The starting design was an antibody Fv modelled against a PaaI family thioesterase from Evtepia sp. Its heavy-chain loops lay across several strands and an acidic turn, with the light chain contributing at the edge.

Target: MNDNEMMRRVAAGIQNQSFGKLLGLQVEEAEEGRVVISCQKRDDLLQQTGLLHGGVTGALCEAAAGYAGLTVLPEGSSVIGVEYKINFLRAITTDKAYAVAKVIKRGKQLLVMDVEAFNEGSDKVAAKMIFTGTPTQG

Starting Fv: VH: EVQLQQSGAELVKPGSSVKISCKTSGDTDDSYYMNWVKQSHGKSLEWIGNINAFTGSTRYNQKFKGKATLTVDKSSSTAYIQLNSLTSEDSAVYYCARHELTTRPYSRGAMDYWGQGTTLTVSS VL: DIVMTQSPASLSASVGDTVTITCRASEFIKFYLTWYQQKQGGSPQLLVYAASRLADAVPSRFSGSGSGTQFSLKINRLQPEDFGTYYCQHAYNYPRAFGGGTKLEIK

Co-folded model of the target and the binder:
């Protein structure tokens, strides 16, 4: 499967998920083992001082992790989240936020993903997540 | 620091096969693609294919399908290219080139680390 | 398959000059364009990725630009260590493909 086919598959997955659609998630980049997802800021996604809500950043990262996991599994598989930890390191202030997820471990029962979130146009990490999931057959 | 060490130069007869190795030292995780690239006598670089070290999946340039077979031995952190049915047109320098899966945005397909090259000479 | 066309094929310049090398893709590749430098006797080394992002430890006198089908690499204030061959490469889809190279020689 080439990278553009992988991008189309991830995009279709987002469109088939009501929460991904609600947040307006978009795939920016996909390859086997790595995915970049973006979220456009909207007024209904902000916290009380006008910054992107940390819960939205968390959802963006979690989605990126789940789709990165899917890229290394057989077609028809799902990734069930077991746990994650997220640290918020700097505010998301730009109109678009990005999460980059990569698979760092695939065991028999567990997948582990490393995720970083960024402001648009910045290389400075705004949030860091370690995500653990388990693969299942659909 | 990641370093790629390729096996030594090969002098072989037409019709034979050769297997070139590429051993990674330093960082040893499996989050990478190993690319293989052919460079013929001052000519441009030709992409042969790659293998995802994590999944073992391979991708080949159609020009090299049937000519090249890519494998990875995870336990030794070594990637291989096997070249079959060799002719003088296969004489070239062969590089392994590693694309790291990073959390760096926009890095898709960049070949971050290169081996020193292996010279293959196919002589009649 | 996407074909990458580089120009010029060769270029003579002096230390201190500014040079520009161009790369054209036969089809839209967004920004998935990578530049490599190969010094005589050495392996290619990553210089620029995503059309304009410098790889680690690459001097700021190098800059990449472009998107879509037209791309360039600019080298300001050439240094003796900058002479060699430069290749562009796309990563938009498979197969990957390189340009024909630009040999940058000392005048």
């Amino acid at each position: 499967m080439n990278d553009n086919e992988m991008m189309r598959r991830v995009a279709a997955g987002i469109q088939n998920q009501s929460f991904g659609k609600l947040l307006g998630l978009q795939v920016e980049e996909a390859e086997e083992g790595r995915v970049v997802i973006s979220c456009q800021k909207r007024d209904d996604l902000l916290q009380q001082t006008g910054l992107l809500h940390g819960g939205v950043t968390g959802a963006l990262c979690e989605a990126a992790a789940g789709y990165a996991g899917l890229t290394v599994l057989p077609e028809g598989s799902s990734v069930i989240g077991v746990e994650y930890k997220i640290n918020f390191l700097r505010a998301i202030t730009t109109d678009k936020a990005y999460a980059v997820a990569k698979v760092i471990k695939r065991g028999k029962q567990l997948l582990v993903m490393d995720v970083e979130a960024f402001n648009e146009g910045s290389d400075k990490v705004a949030a860091k997540m370690i995500f653990t999931g388990t693969p299942t057959q659909g | 620091e990641v370093q790629l060490q390729q096996s030594g130069a090969e002098l072989v007869k037409p019709g034979s096969s050769v297997k070139i190795s590429c051993k990674t030292s330093g960082d040893t995780d499996d989050s990478y693609y190993m690319n293989w690239v052919k460079q013929s006598h001052g000519k441009s670089l030709e992409w042969i294919g790659n293998i995802n070290a994590f999944t073992g999946s391979t991708r080949y340039n159609q020009k090299f399908k049937g000519k090249a077979t890519l494998t990875v031995d995870k336990s030794s952190s070594t990637a291989y290219i096997q070249l079959n049915s060799l002719t003088s047109e296969d004489s070239a320098v062969y590089y392994c080139a590693r694309h790291e899966l990073t959390t760096r945005p926009y890095s898709r397909g960049a070949m971050d680390y290169w081996g020193q090259g292996t010279t293959l000479t196919v002589s009649s | 398959d996407i074909v990458m066309t580089q120009s010029p094929a060769s270029l003579s310049a002096s230390v201190g000059d500014t040079v520009t090398i161009t790369c054209r893709a036969s089809e839209f590749i967004k920004f998935y364009l990578t530049w490599y430098q190969q010094k005589q006797g050495g392996s290619p080394q990553l210089l620029v990725y995503a059309a304009s992002r410098l790889a680690d430890a690459v001097p700021s006198r190098f800059s990449g630009s472009g998107s879509g089908t037209q791309f360039s690499l600019k080298i300001n204030r050439l240094q003796p260590e900058d002479f060699g061959t430069y290749y562009c490469q796309h990563a938009y889809n498979y197969p990957r493909a390189f340009g024909g190279g630009t040999k940058l020689e000392i005048k």

Every structure and outcome here was computed, and none was confirmed by experiment. Binder residues carry H: or L: for the heavy or light chain, target residues have no prefix, and numbering is sequential along each chain.

CDR-H2 surrounded target Glu32 and reached Val72 and Val103, while CDR-H3 ran past Glu31 and Arg34 toward Phe118. Each round made replacements in the template, meaning the best design so far.

Round 1 tried H:S57W/H:T102V. H:Ser57 had hydrogen-bonded to Glu32, and H:Thr102 had held Arg34 through its own backbone. Following these replacements, the Fv was predicted to bind more strongly, and it became the template. H:Trp57 lay against Glu32, Val72 and Leu73, H:Val102 kept the backbone bond, and H:Phe54 gained contact with Ile104. Extra nonpolar burial may have outweighed the hydrogen bonding lost at Glu32, though neither replacement was tested alone.

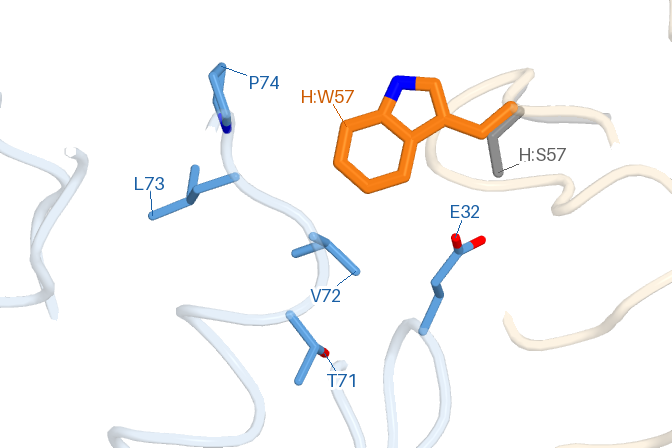
H:S57W is shown near Glu32, Val72 and Leu73, with the old side chain gray, the new one orange and target residues blue. Dashes in these pictures mark polar contacts in a single prediction; the discussion ignores those that don't recur across predictions.

Round 2 tested H:S31I/H:F54Y. H:Ser31 had bonded to the Val103 backbone, and H:Phe54 had rested along Val103 through Arg106. When binding was assessed in the model, the variant bound about as strongly as the template, which was kept. H:Ile31 traded the hydrogen bond for packing against Val103, while H:Tyr54 touched and hydrogen-bonded to Arg106 but left the preceding residues. Gains and losses plausibly cancelled.

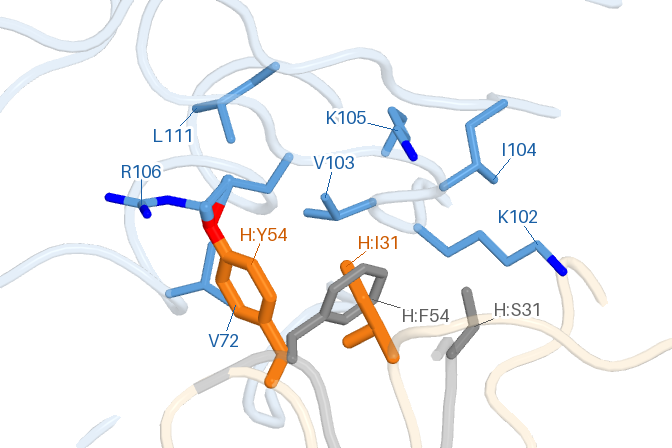
H:S31I/H:F54Y is shown with Val72 and the stretch from Lys102 to Arg106.

Round 3 introduced H:H99N/H:V102D. H:His99 had touched and hydrogen-bonded to Glu31, and the H:Val102 backbone had bonded to Arg34. The takeaway was that predicted binding deteriorated sharply, so the pair was dropped. H:Asn99 made no lasting contact, although H:Asp102 preserved the backbone bond. Letting go of Glu31 and adding a carboxylate near an acidic patch could each have hurt.

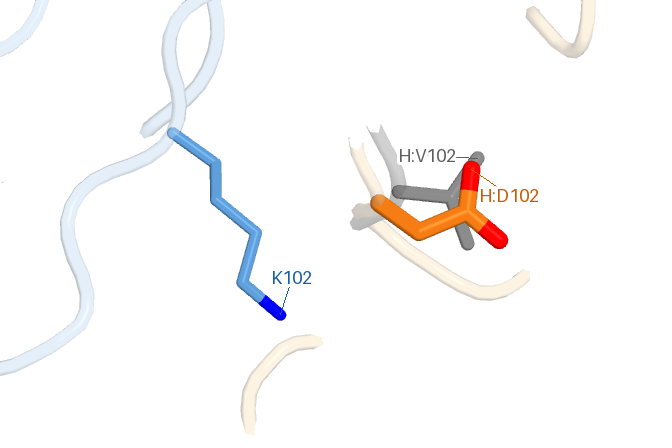
H:V102D is shown beside target Lys102.

Round 4 made H:F54L/H:G109L. H:Phe54 had covered Val103 through Arg106, whereas H:Gly109 had only grazed Glu31. The variant behaved computationally as a binder roughly equivalent to the template and was not adopted. H:Leu54 retained only Val103, and H:Leu109 still hardly reached Glu31. The contacts did not explain why the reduced packing cost so little.

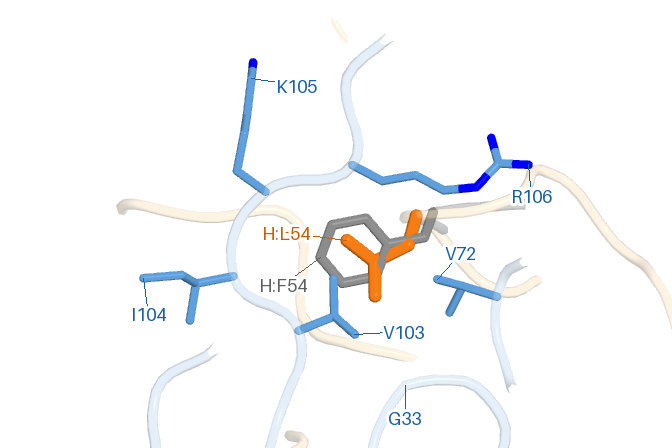
H:F54L is shown among Val72, Val103, Ile104, Lys105 and Arg106.

Round 5 paired H:V102G/L:Y92L. H:Val102 had its backbone bond to Arg34, and L:Tyr92 had brushed Asn4. The Fv bearing them was expected to stick worse than the template and was set aside. H:Gly102 kept the bond and L:Leu92 stayed peripheral, but H:Thr103 slipped off Asp114 and L:Tyr94 off Asn2. Glycine may have loosened CDR-H3, though the light-chain replacement could also have mattered.

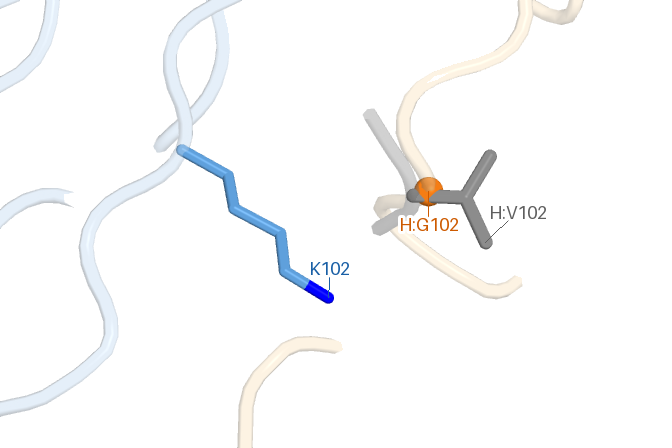
H:V102G is shown next to target Lys102.

Round 6 tried H:W57S/H:H99Y. H:Trp57 had covered Glu32, Val72 and Leu73, and H:His99 had engaged Glu31. By prediction, the pair likely made the Fv a tighter binder than the template, and both were carried forward. H:Ser57 and H:Thr55 recovered their hydrogen bonds to Glu32, H:Tyr99 touched and bonded to Glu31, and H:Tyr106 reached the Gly121 backbone. The longer tyrosine may have met Glu31 at a better angle, but its effect could not be separated from the restored serine's.

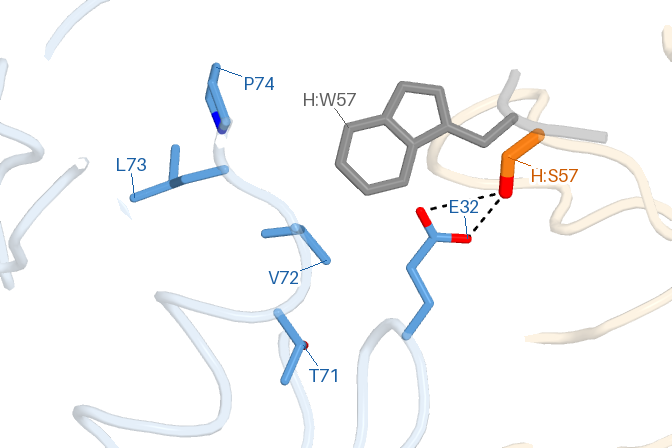
H:W57S is shown near Glu32, Val72 and Leu73.

Round 7 tested H:S31K/H:V102T. H:Ser31 had bonded to the Val103 backbone, and H:Val102 to Arg34 through its own main chain. Following these replacements, the modelled Fv bound more strongly and became the template. H:Lys31 lay against Ile104 and bonded to its backbone, while H:Thr102 kept the link to Arg34. Elsewhere, H:Pro105 gained Asp123 and H:Arg59 lost its salt bridge to Glu32. Lysine's long aliphatic stem and polar tip may have suited this strand, although threonine could share the credit.

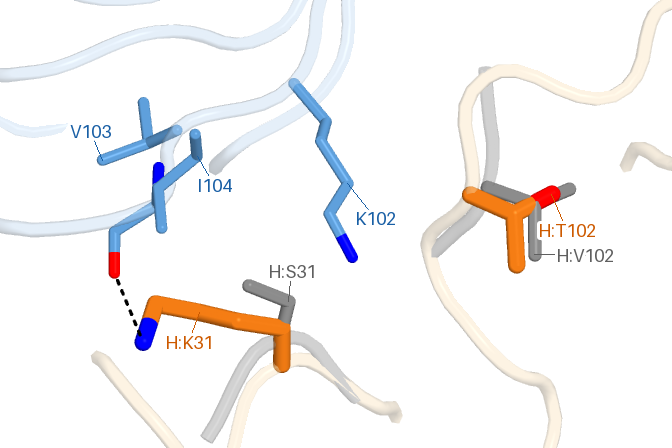
H:S31K/H:V102T is shown with target Lys102, Val103 and Ile104.

Round 8 introduced H:Y33H/L:R53H. H:Tyr33 and L:Arg53 had hydrogen-bonded to the backbones of Glu32 and Gly121, respectively. On computed binding, the variant held the target less strongly than the template, which stayed. H:His33 merely grazed Glu31, as L:His53 did Gly121. Both histidines were probably too short to reach the original backbone partners.

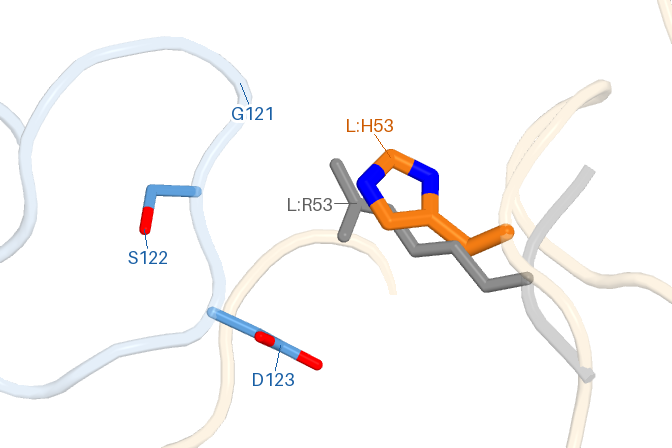
L:R53H is shown beside Gly121, Ser122 and Asp123.

Round 9 made H:L101I/H:Y106I. H:Leu101 had sat against Glu31 and Arg34, with a backbone bond to Lys102, and H:Tyr106 had touched and bonded to Gly121. The upshot was that predicted binding deteriorated, and neither was kept. H:Ile101 retained Arg34 and Lys102 but left Glu31, while H:Ile106 only skimmed Glu29 and Arg34. Losing tyrosine's reach and hydroxyl was one plausible cost, and isoleucine's different branching at H:101 was another.

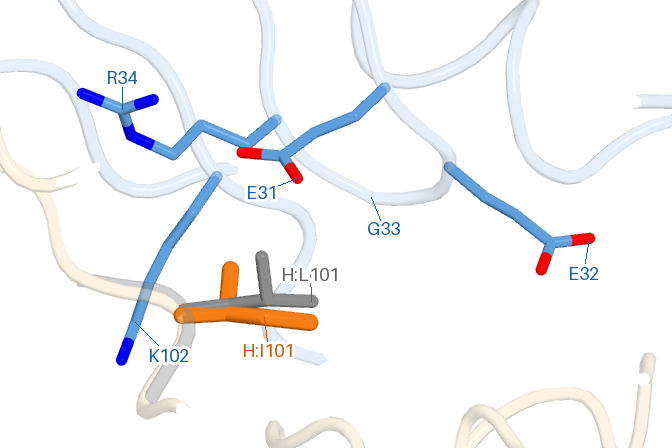
H:L101I is shown among Glu31, Gly33, Arg34 and Lys102.

Round 10 paired H:R59G/H:P105L. H:Arg59 had contacted Asn2 and the Met1 backbone, and H:Pro105 had rested on Phe118 and Asp123. The variant behaved in the model as about the equal of the template, which was retained. H:Gly59 lost hold of the target, while H:Leu105 spread over Tyr98, Val100 and Phe118. Either hydrophobic packing offset the loss, or the target's N-terminus had contributed little.

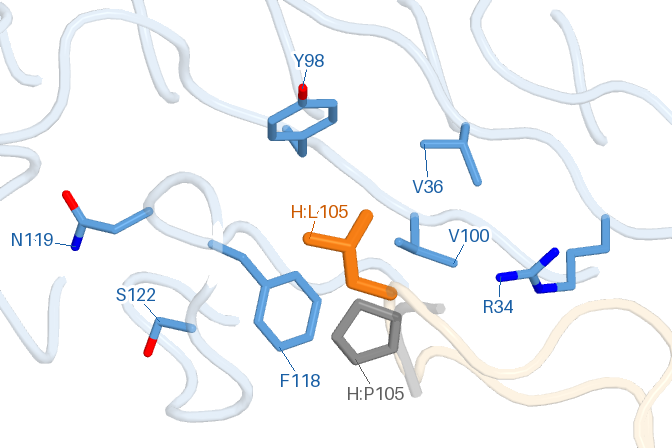
H:P105L is shown with Tyr98, Val100 and Phe118.

Round 11 tried H:P105I/L:Y32F. H:Pro105 had touched Phe118 and Asp123, and L:Tyr32 had leaned on Glu29 and hydrogen-bonded to it. The Fv bearing this pair was predicted to stick worse than the template and went no further. H:Ile105 added Tyr98 and Val100 to proline's contacts, while L:Phe32 touched Glu29 without bonding. Since leucine had seemed acceptable at H:105, the missing hydroxyl was the likelier cause, though isoleucine might have strained the loop.

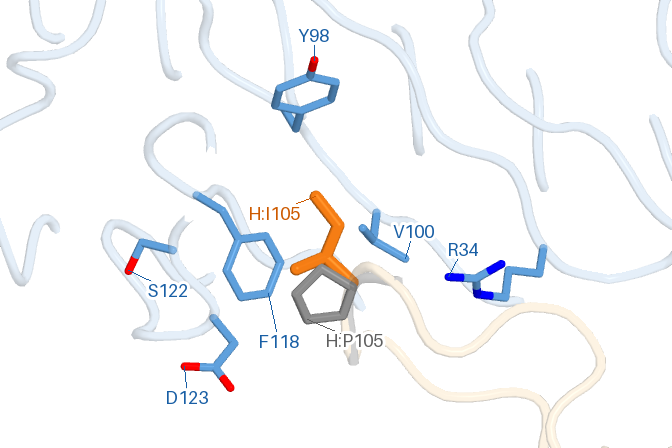
H:P105I is shown with Tyr98, Val100, Phe118 and Asp123.

Round 12 tested H:F54V/H:P105E. H:Phe54 had nestled against Val72, Val103 and Arg106, and H:Pro105 against Phe118 and Asp123. The prediction was that these likely made the Fv a far looser binder than the template, so they were discarded. The complex could not be placed reliably, leaving no new contacts to interpret. Glutamate may have been unwelcome beside Phe118 and Asp123, and valine may have been too small to stand in for the ring.

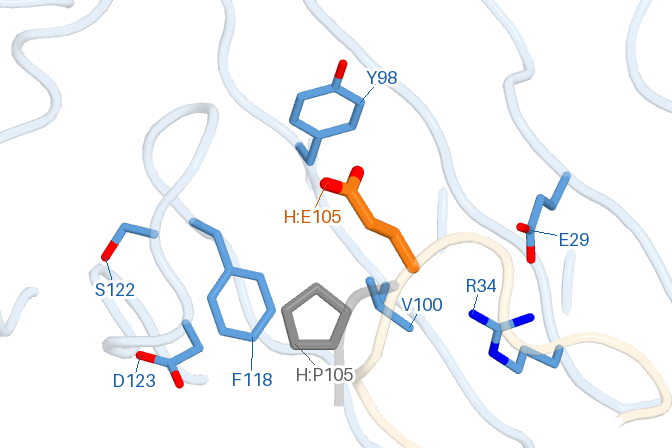
H:P105E is shown with Val100, Phe118 and Asp123.

Round 13 introduced H:Y99E/H:L101K. H:Tyr99 had bonded to Glu31, and H:Leu101 had lain over Glu31 and Arg34. Following these replacements, the Fv was expected to bind far more weakly, and the template stood. No trustworthy binding geometry emerged. Judging from the template, glutamate could have repelled Glu31, and lysine could have repelled Arg34 or Lys102.

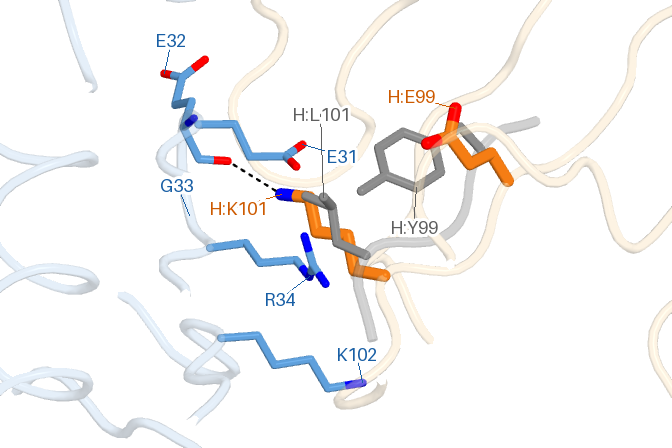
H:Y99E/H:L101K is shown with Glu31, Glu32, Arg34 and Lys102.

Round 14 made L:Y32T/L:R53K. L:Tyr32 had touched and bonded to Glu29, and L:Arg53 had bonded to the Gly121 backbone. Assessed for predicted binding, the variant was weaker than the template and was not kept. L:Lys53 preserved the backbone bond, but L:Thr32 had no stable contact. As in round 11, this suggested that the tyrosine facing Glu29 mattered, without isolating it.

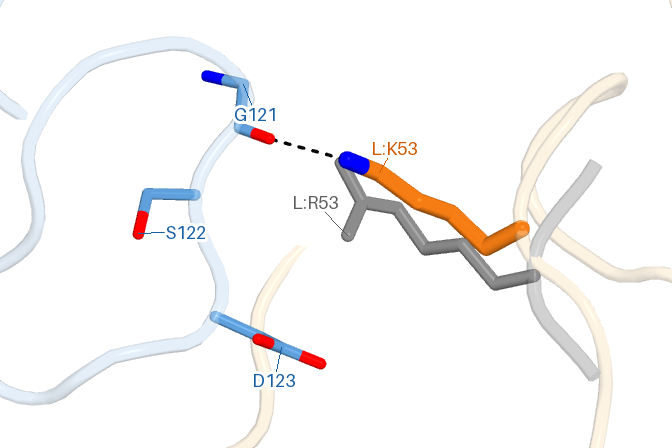
L:R53K is shown beside Gly121, Ser122 and Asp123.

The best design overall was the round 7 template, predicted to bind far better than the start and modelled with a confident interface. Both round 1 replacements had been reversed, so the net change was just H:S31K/H:H99Y.

Final Fv: VH: EVQLQQSGAELVKPGSSVKISCKTSGDTDDKYYMNWVKQSHGKSLEWIGNINAFTGSTRYNQKFKGKATLTVDKSSSTAYIQLNSLTSEDSAVYYCARYELTTRPYSRGAMDYWGQGTTLTVSS VL: DIVMTQSPASLSASVGDTVTITCRASEFIKFYLTWYQQKQGGSPQLLVYAASRLADAVPSRFSGSGSGTQFSLKINRLQPEDFGTYYCQHAYNYPRAFGGGTKLEIK

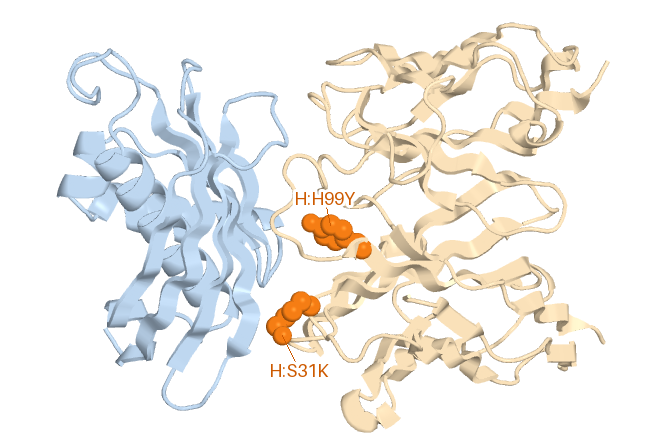
The final complex is shown with the target pale blue, the binder pale orange and the H:S31K/H:H99Y side chains as orange spheres.

For this target, the predictions favored neutral hydrogen-bond donors around the acidic stretch: tyrosine at L:32 for Glu29, at H:99 for Glu31 and at H:33 for the Glu32 backbone, supported by H:Asn52, H:Thr55 and H:Ser57. They also favored side chains long enough to reach target backbone, with lysine at H:31 for Ile104, and tyrosine at H:106 and arginine at L:53 for Gly121. H:Phe54 and H:Leu101 supplied packing, and the CDR-H3 backbone held Arg34. There appeared to be room for tyrosine or leucine at H:54, tryptophan at H:57, glycine at H:59 and leucine at H:105.

With the caveat that replacements came in pairs, the predictions favored avoiding acids at H:99, H:102 and H:105, lysine at H:101, glycine at H:102 and valine at H:54, and keeping both the length and the hydroxyl of the hydrogen-bonding tyrosines.